# Side-chain swaps in a minibinder against an RpiB/LacA/LacB family isomerase

The target was an RpiB/LacA/LacB family sugar-phosphate isomerase from Eubacteriales.

Target sequence: MIPIGGDQASYVLKQAVMKHLDIRKIPYVDLGCYDMEMTNYNIFADRVCRLMLKENLERGIVLCGSGLGIGMAANRYPGIRCGRCDSSIQVKMARRENDMNVLSMGGRIVGPETAADMVDAFLDTEFDEAYRNNVMQCEELDRRLYRQEFLNRIGSGAN

Starting binder: SKKFERVEDISEEDKKEIVRKAVEYMKQAAAKRGVKLSDEEIEEFAKKELEEYMKENKEKENITENDVLNAMMTEFLEHVARIMRQ

In silico complex, binder last:
Amino acid sequence: MIPIGGDQASYVLKQAVMKHLDIRKIPYVDLGCYDMEMTNYNIFADRVCRLMLKENLERGIVLCGSGLGIGMAANRYPGIRCGRCDSSIQVKMARRENDMNVLSMGGRIVGPETAADMVDAFLDTEFDEAYRNNVMQCEELDRRLYRQEFLNRIGSGAN
Amino acid sequence: SKKFERVEDISEEDKKEIVRKAVEYMKQAAAKRGVKLSDEEIEEFAKKELEEYMKENKEKENITENDVLNAMMTEFLEHVARIMRQ
Repeated sequence: MIPIGGDQASYVLKQAVMKHLDIRKIPYVDLGCYDMEMTNYNIFADRVCRLMLKENLERGIVLCGSGLGIGMAANRYPGIRCGRCDSSIQVKMARRENDMNVLSMGGRIVGPETAADMVDAFLDTEFDEAYRNNVMQCEELDRRLYRQEFLNRIGSGAN
Repeated sequence: SKKFERVEDISEEDKKEIVRKAVEYMKQAAAKRGVKLSDEEIEEFAKKELEEYMKENKEKENITENDVLNAMMTEFLEHVARIMRQ
């Protein structure tokens, strides 16, 4: 099951992506928007990422106007590896090398045929285990960096 | 969207309207996904989620009706997704 969500700026592209998932027979859940007056893309990143983490889902799709803001929001969630892509080549590289588990697309950036190719690359490209250490180091980076900076500020105020 | 300074400023009348709106959205969302939930189950879910929101957000300021509805709908959509996976 693929959770999918995006703001109104990507509504049309999200519909095209879901139509493609229907053709592929891939189960998905549409987490919004639905023509409600909710315009904050952070809501839809939250819905997709929380569901993935709580239900141990392997893949999610987020969309906004450029794909950038919703992608930044998704990357606030530990265990989410979101890439904002605009070609199937980028998606293949991110899947193979970075174990990307959330695809971000811009509804003002890519058209429906490009998005369909990107979705196929996202679903069909396997992670290459040769890159496991790079992924692990990336996931450790912000935890180690912020933890060390935090400890330096408060841990030894006696200096 | 109606504004409240804090959750405690949400009147009983406003609570009823929030629940009514949430139930309407929840029914549509469940029906669209072919998930069978009774009207009673949806109404109970909405009331419970409003209570939980108010408990968890006592210190938040400048809350809108849409903030509350979005939070309630996020919880409901997670519930629906779990049912769809069964």

All structures and binding effects described here, however plausible, were computed rather than measured.

## The binder's first helix, C-terminal end and loop

The first design, K32->N in the binder's first helix, was strongly disfavored by the calculation. K32 had made no consistent contact with the target, yet with asparagine the binder could not be placed reliably. The contacts did not explain this, although asparagine's low helix propensity may have contributed.

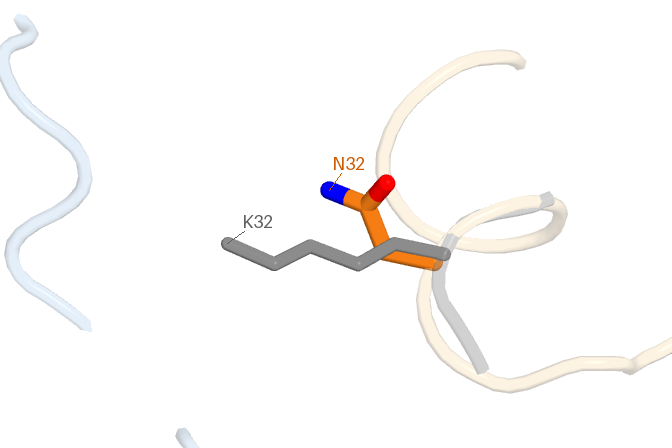
K32->N laid onto the earlier pose, with the old side chain gray and the new one orange; target residues, blue in the close-ups, are too distant to appear here. These views use one predicted model apiece and draw its polar contacts as dashes; the text follows the consensus of the predictions, so the two can differ.

R85->M, at the end of the binder's third helix, scored far above the starting design. Arginine had rested against the target's M1 and L57, with a salt bridge and a backbone hydrogen bond to its E55. Methionine gave up those polar links and lay against M1 and E55, suggesting that a flexible, nonpolar chain suited this edge. Elsewhere, binder R33 gained a salt bridge to target D30, and binder E78 lost contact with target L51. This design became the running best.

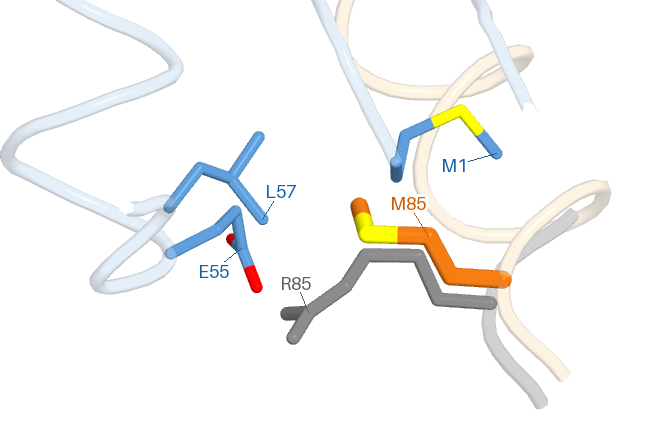
R85->M with target residues M1, E55 and L57.

The loop swap E61->L was predicted to be deleterious. Neither residue engaged the target consistently, so the contacts offered no explanation. The binder kept E61.

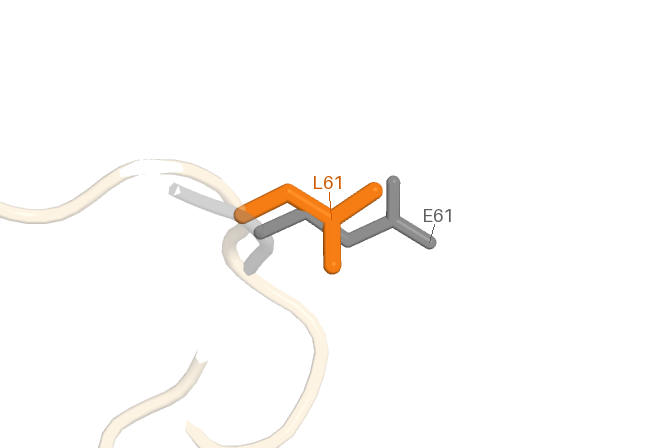
E61->L, with no target residue near enough to be drawn.

## Along the binder's third helix

L77->D scored far below the running best. The binder's leucine had nestled against the target's L31 and R47, whereas the aspartate design had no dependable bound arrangement. A short, charged group was probably a poor substitute beside L31, even with an arginine nearby.

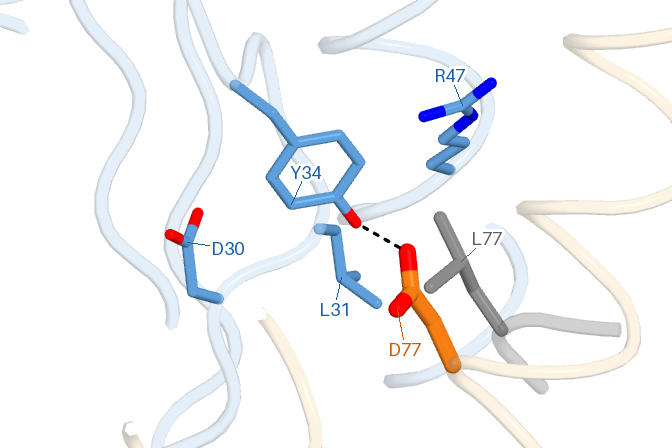
L77->D with target residues D30, L31, Y34 and R47.

The calculation strongly disfavored N70->Y. Binder N70 had touched the target's M38 and I43, and its backbone had hydrogen-bonded to target R47. With tyrosine, the placement of the binder became uncertain, possibly because the ring was too large for this spot.

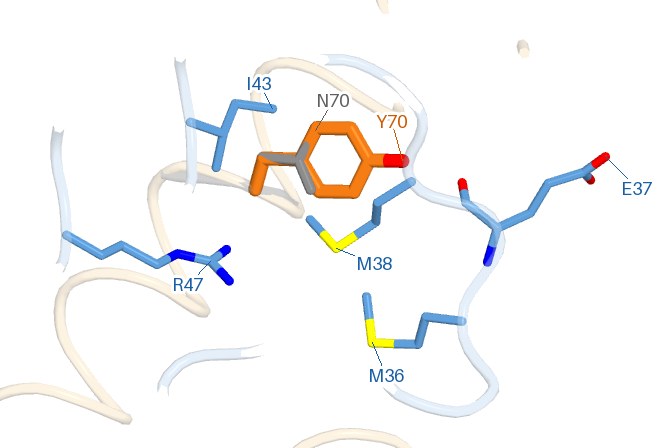
N70->Y laid onto the earlier pose, with target residues M36, E37, M38, I43 and R47.

N70->G was predicted to be highly deleterious as well, and it too left the complex poorly defined. Glycine removed the side chain that had met the target's M38 and I43, and may have loosened the helix. Together, the two swaps suggested a preference for a side chain of moderate size, and N70 stayed.

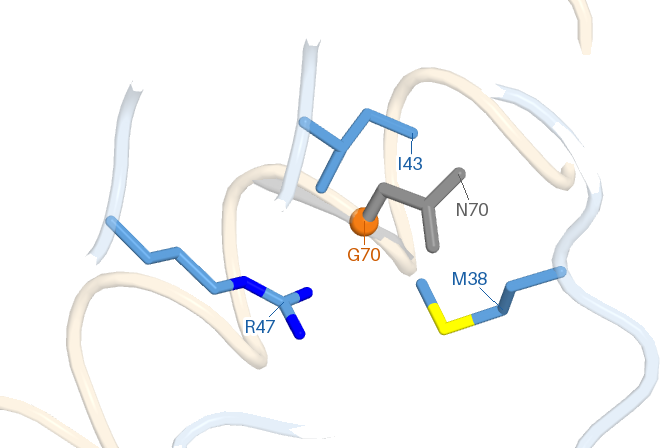
N70->G laid onto the earlier pose, with target residues M38, I43 and R47.

The design with A81->I scored below the running best. Isoleucine met the same target residues as alanine, V29 and L51, but binder R33 lost its side-chain contact and salt bridge with target D30, and binder L77 parted from target L31. The extra bulk may have propped the helix away from the surface.

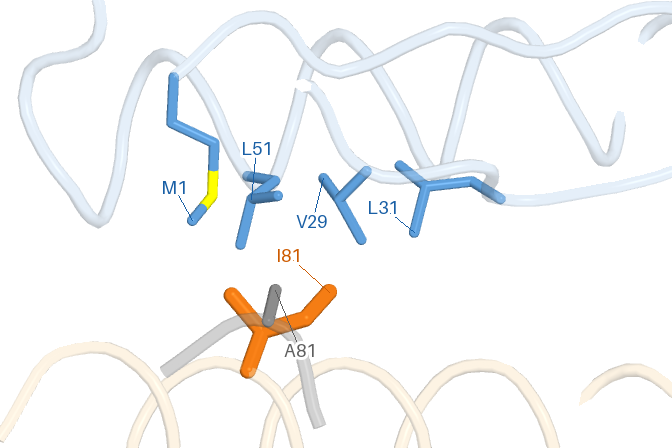
A81->I with target residues M1, V29, L31 and L51.

## Opposite the target's R47–E55 stretch

E78->F was favored by the calculation. The binder's glutamate had formed salt bridges with the target's R50 and K54. Phenylalanine instead lay against R47, R50 and L51 of the same target helix. Despite its positive charge, this patch offered a leucine and the hydrocarbon stems of two arginines, and covering them apparently outweighed the lost ion pairs. F78 joined M85 in the running best.

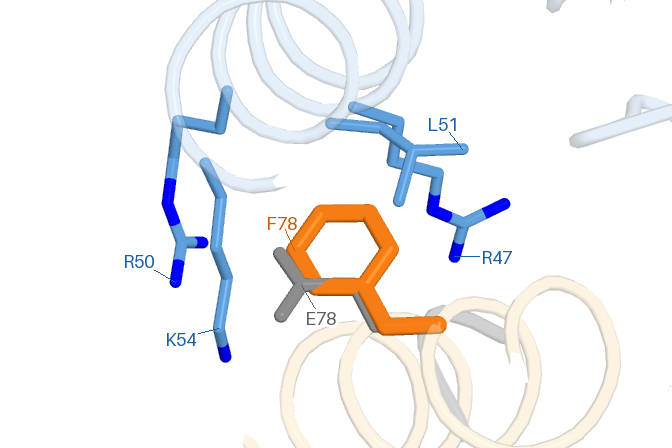
E78->F with target residues R47, R50, L51 and K54.

One helical turn earlier, E75->L scored far below the running best. The glutamate's salt bridge to target R50 disappeared, leucine touched target K54, and the binder shifted. Binder R33 lost all its links to target D30, while binder K60 came close to the like-charged target R50. A new salt bridge from binder E56 to target K54 and a hydrogen bond from binder N70 to target R47 evidently did not compensate. The penalty may have reflected the whole rearrangement more than the missing E75 bridge, and the swap was dropped.

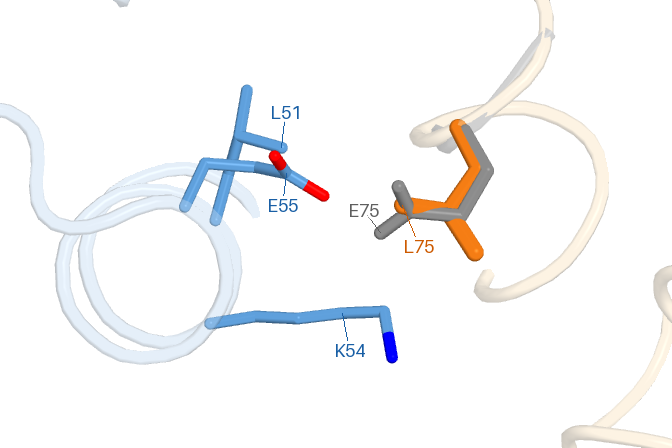
E75->L, with the old binder laid onto the new pose, beside target residues L51, K54 and E55.

## The nonpolar face of the third helix

L77->I was predicted to be strongly deleterious. Isoleucine retained leucine's contact with target L31 but met target Y34 in place of R47. Binder A81 also lost target V29, binder M84 lost target M1, and the salt bridge from binder R33 to target D30 broke. Branching next to the backbone probably altered how the helix sat. With the aspartate result, this implied that both leucine's shape and its hydrophobicity mattered.

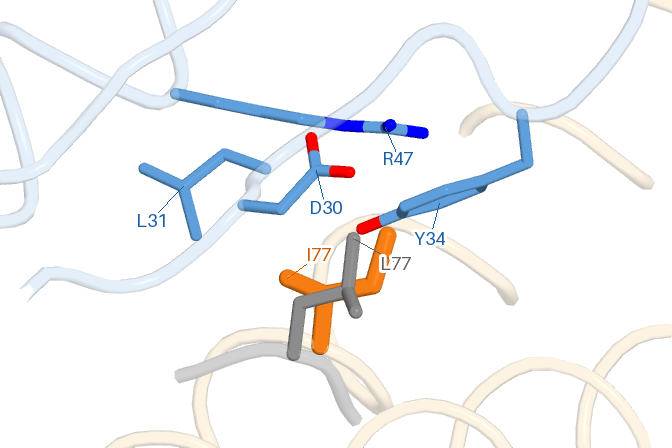
L77->I with target residues D30, L31, Y34 and R47.

The calculation disfavored M85->Y. Methionine had contacted the target's M1 and E55; tyrosine kept M1, reached P27 and Y28, and hydrogen-bonded to the Y28 backbone. Meanwhile, binder A81 separated from target L51, and binder M84 from target M1 and V29. The rigid ring seemed to gain its contacts at its neighbors' expense, and M85 was retained.

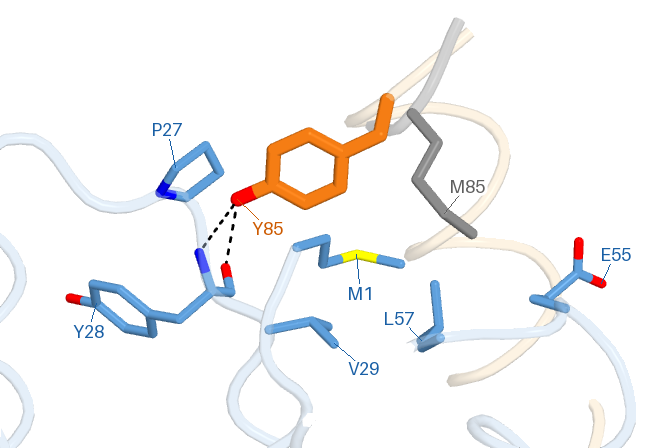
M85->Y with target residues M1, P27, Y28, V29, E55 and L57.

F78->N scored far below the running best. Where phenylalanine had covered the target's R47, R50 and L51, the asparagine design yielded no trustworthy binding mode. A small amide presumably offered neither the ring's surface nor the earlier glutamate's charge.

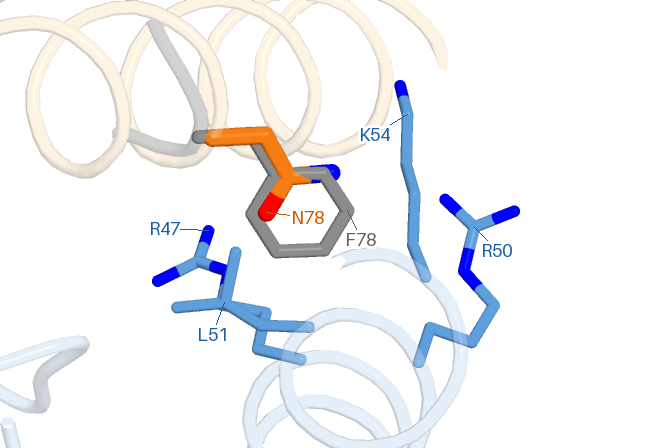
F78->N with target residues R47, R50, L51 and K54.

F78->T was also heavily disfavored by the calculation. Threonine only grazed the target's L51 and K54, in place of the ring's broad contact. Of the residues tried here, the two short, neutral ones were predicted to be poor, which suggested that this position needed reach. F78 remained.

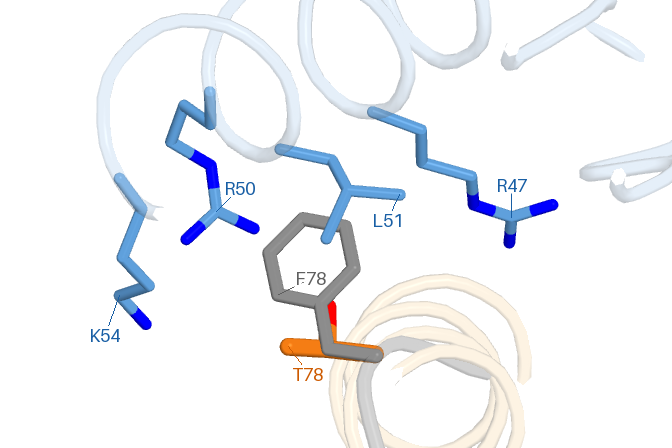
F78->T with target residues R47, R50, L51 and K54.

## The first helix near the target's D30 and Y34

A29->G was predicted to be neutral. Neither alanine nor glycine made a persistent contact with the target, and a contact gained between binder Y25 and target M36 brought no clear benefit. The running best kept A29.

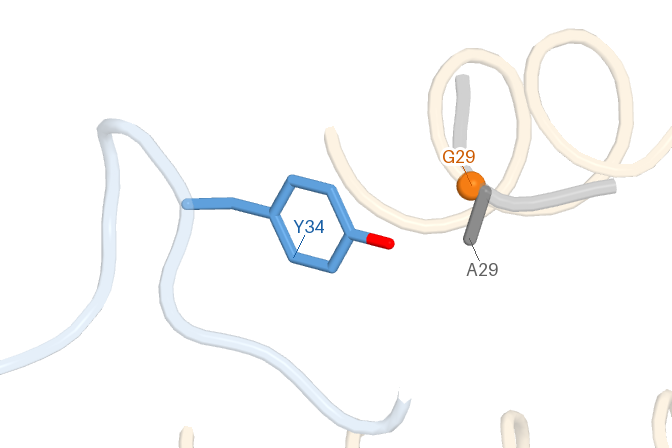
A29->G with target residue Y34.

R33->N scored above the running best. The binder's arginine had touched and hydrogen-bonded to both target Y34 and the D30 residue, binding the latter's backbone and also forming a salt bridge with its side chain. Asparagine preserved only the backbone hydrogen bond and close contact with D30, and the bond from the binder's N70 backbone to target R47 was lost too. These losses did not account for the gain, though a shorter side chain might have held the D30 backbone at a lower cost in flexibility. N33 was carried forward.

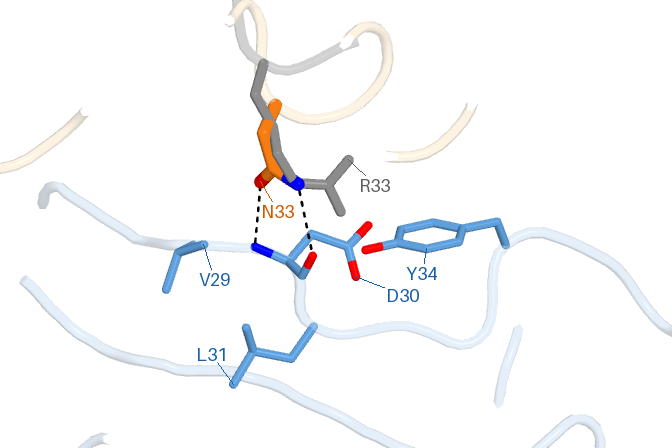
R33->N with target residues V29, D30, L31 and Y34.

## The edge beside the target's R50

E75->L, now made on the design containing N33, scored about level with the running best. The salt bridge to target R50 was again removed, and this time leucine found no stable partner. The bridge therefore appeared dispensable here, and the earlier large penalty seemed to depend on the R33 background or the shift that accompanied it. E75 was kept.

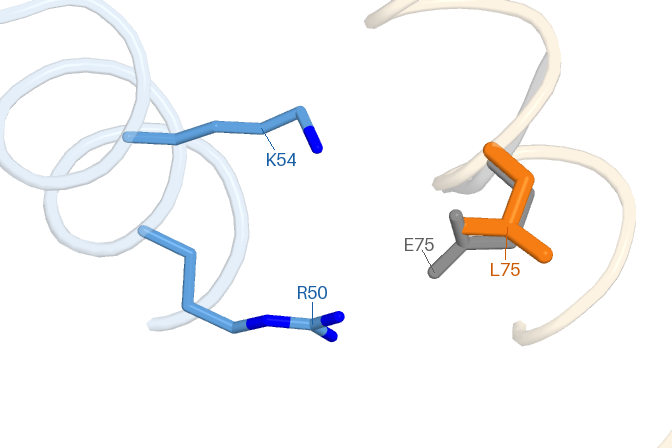
E75->L with target residues R50 and K54.

## The complete interface

The best design overall combined R85->M, E78->F and R33->N. It scored far above the starting binder, and its interface was predicted with confidence.

Final binder: SKKFERVEDISEEDKKEIVRKAVEYMKQAAAKNGVKLSDEEIEEFAKKELEEYMKENKEKENITENDVLNAMMTEFLFHVARIMMQ

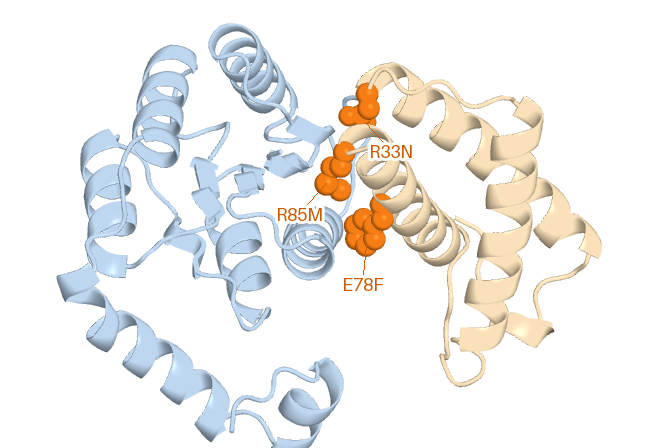
The final complex, with the target pale blue, the binder pale orange and the side chains that differ from the start shown as orange spheres.

The predictions favored a largely nonpolar face on the binder's third helix. They preferred leucine at 77 against the target's L31 and R47, a large aromatic ring at 78 across its R47, R50, L51 and K54, and a small alanine at 81 against its V29 and L51. At 85, flexible methionine was favored beside the target's M1 and E55, with the binder's untested M84 covering target M1 and V29.

Polar residues bordered this face. Asparagine was preferred at binder position 70, next to target I43, and at 33, where it bonded to the target's D30 backbone. Binder Q28, A29 and K32 met target Y34 in the final model. Binder T74 hydrogen-bonded to target R47 and binder R82 paired with target E55, though neither was varied. Salt bridges were a poor guide to predicted binding, since every accepted swap removed at least one.

The predictions argued against aspartate or isoleucine at binder position 77, short neutral residues at 78, added bulk at 81, tyrosine at 85, and glycine or tyrosine at 70. They also disfavored K32->N and E61->L, so a residue without a visible target contact was not necessarily free to change.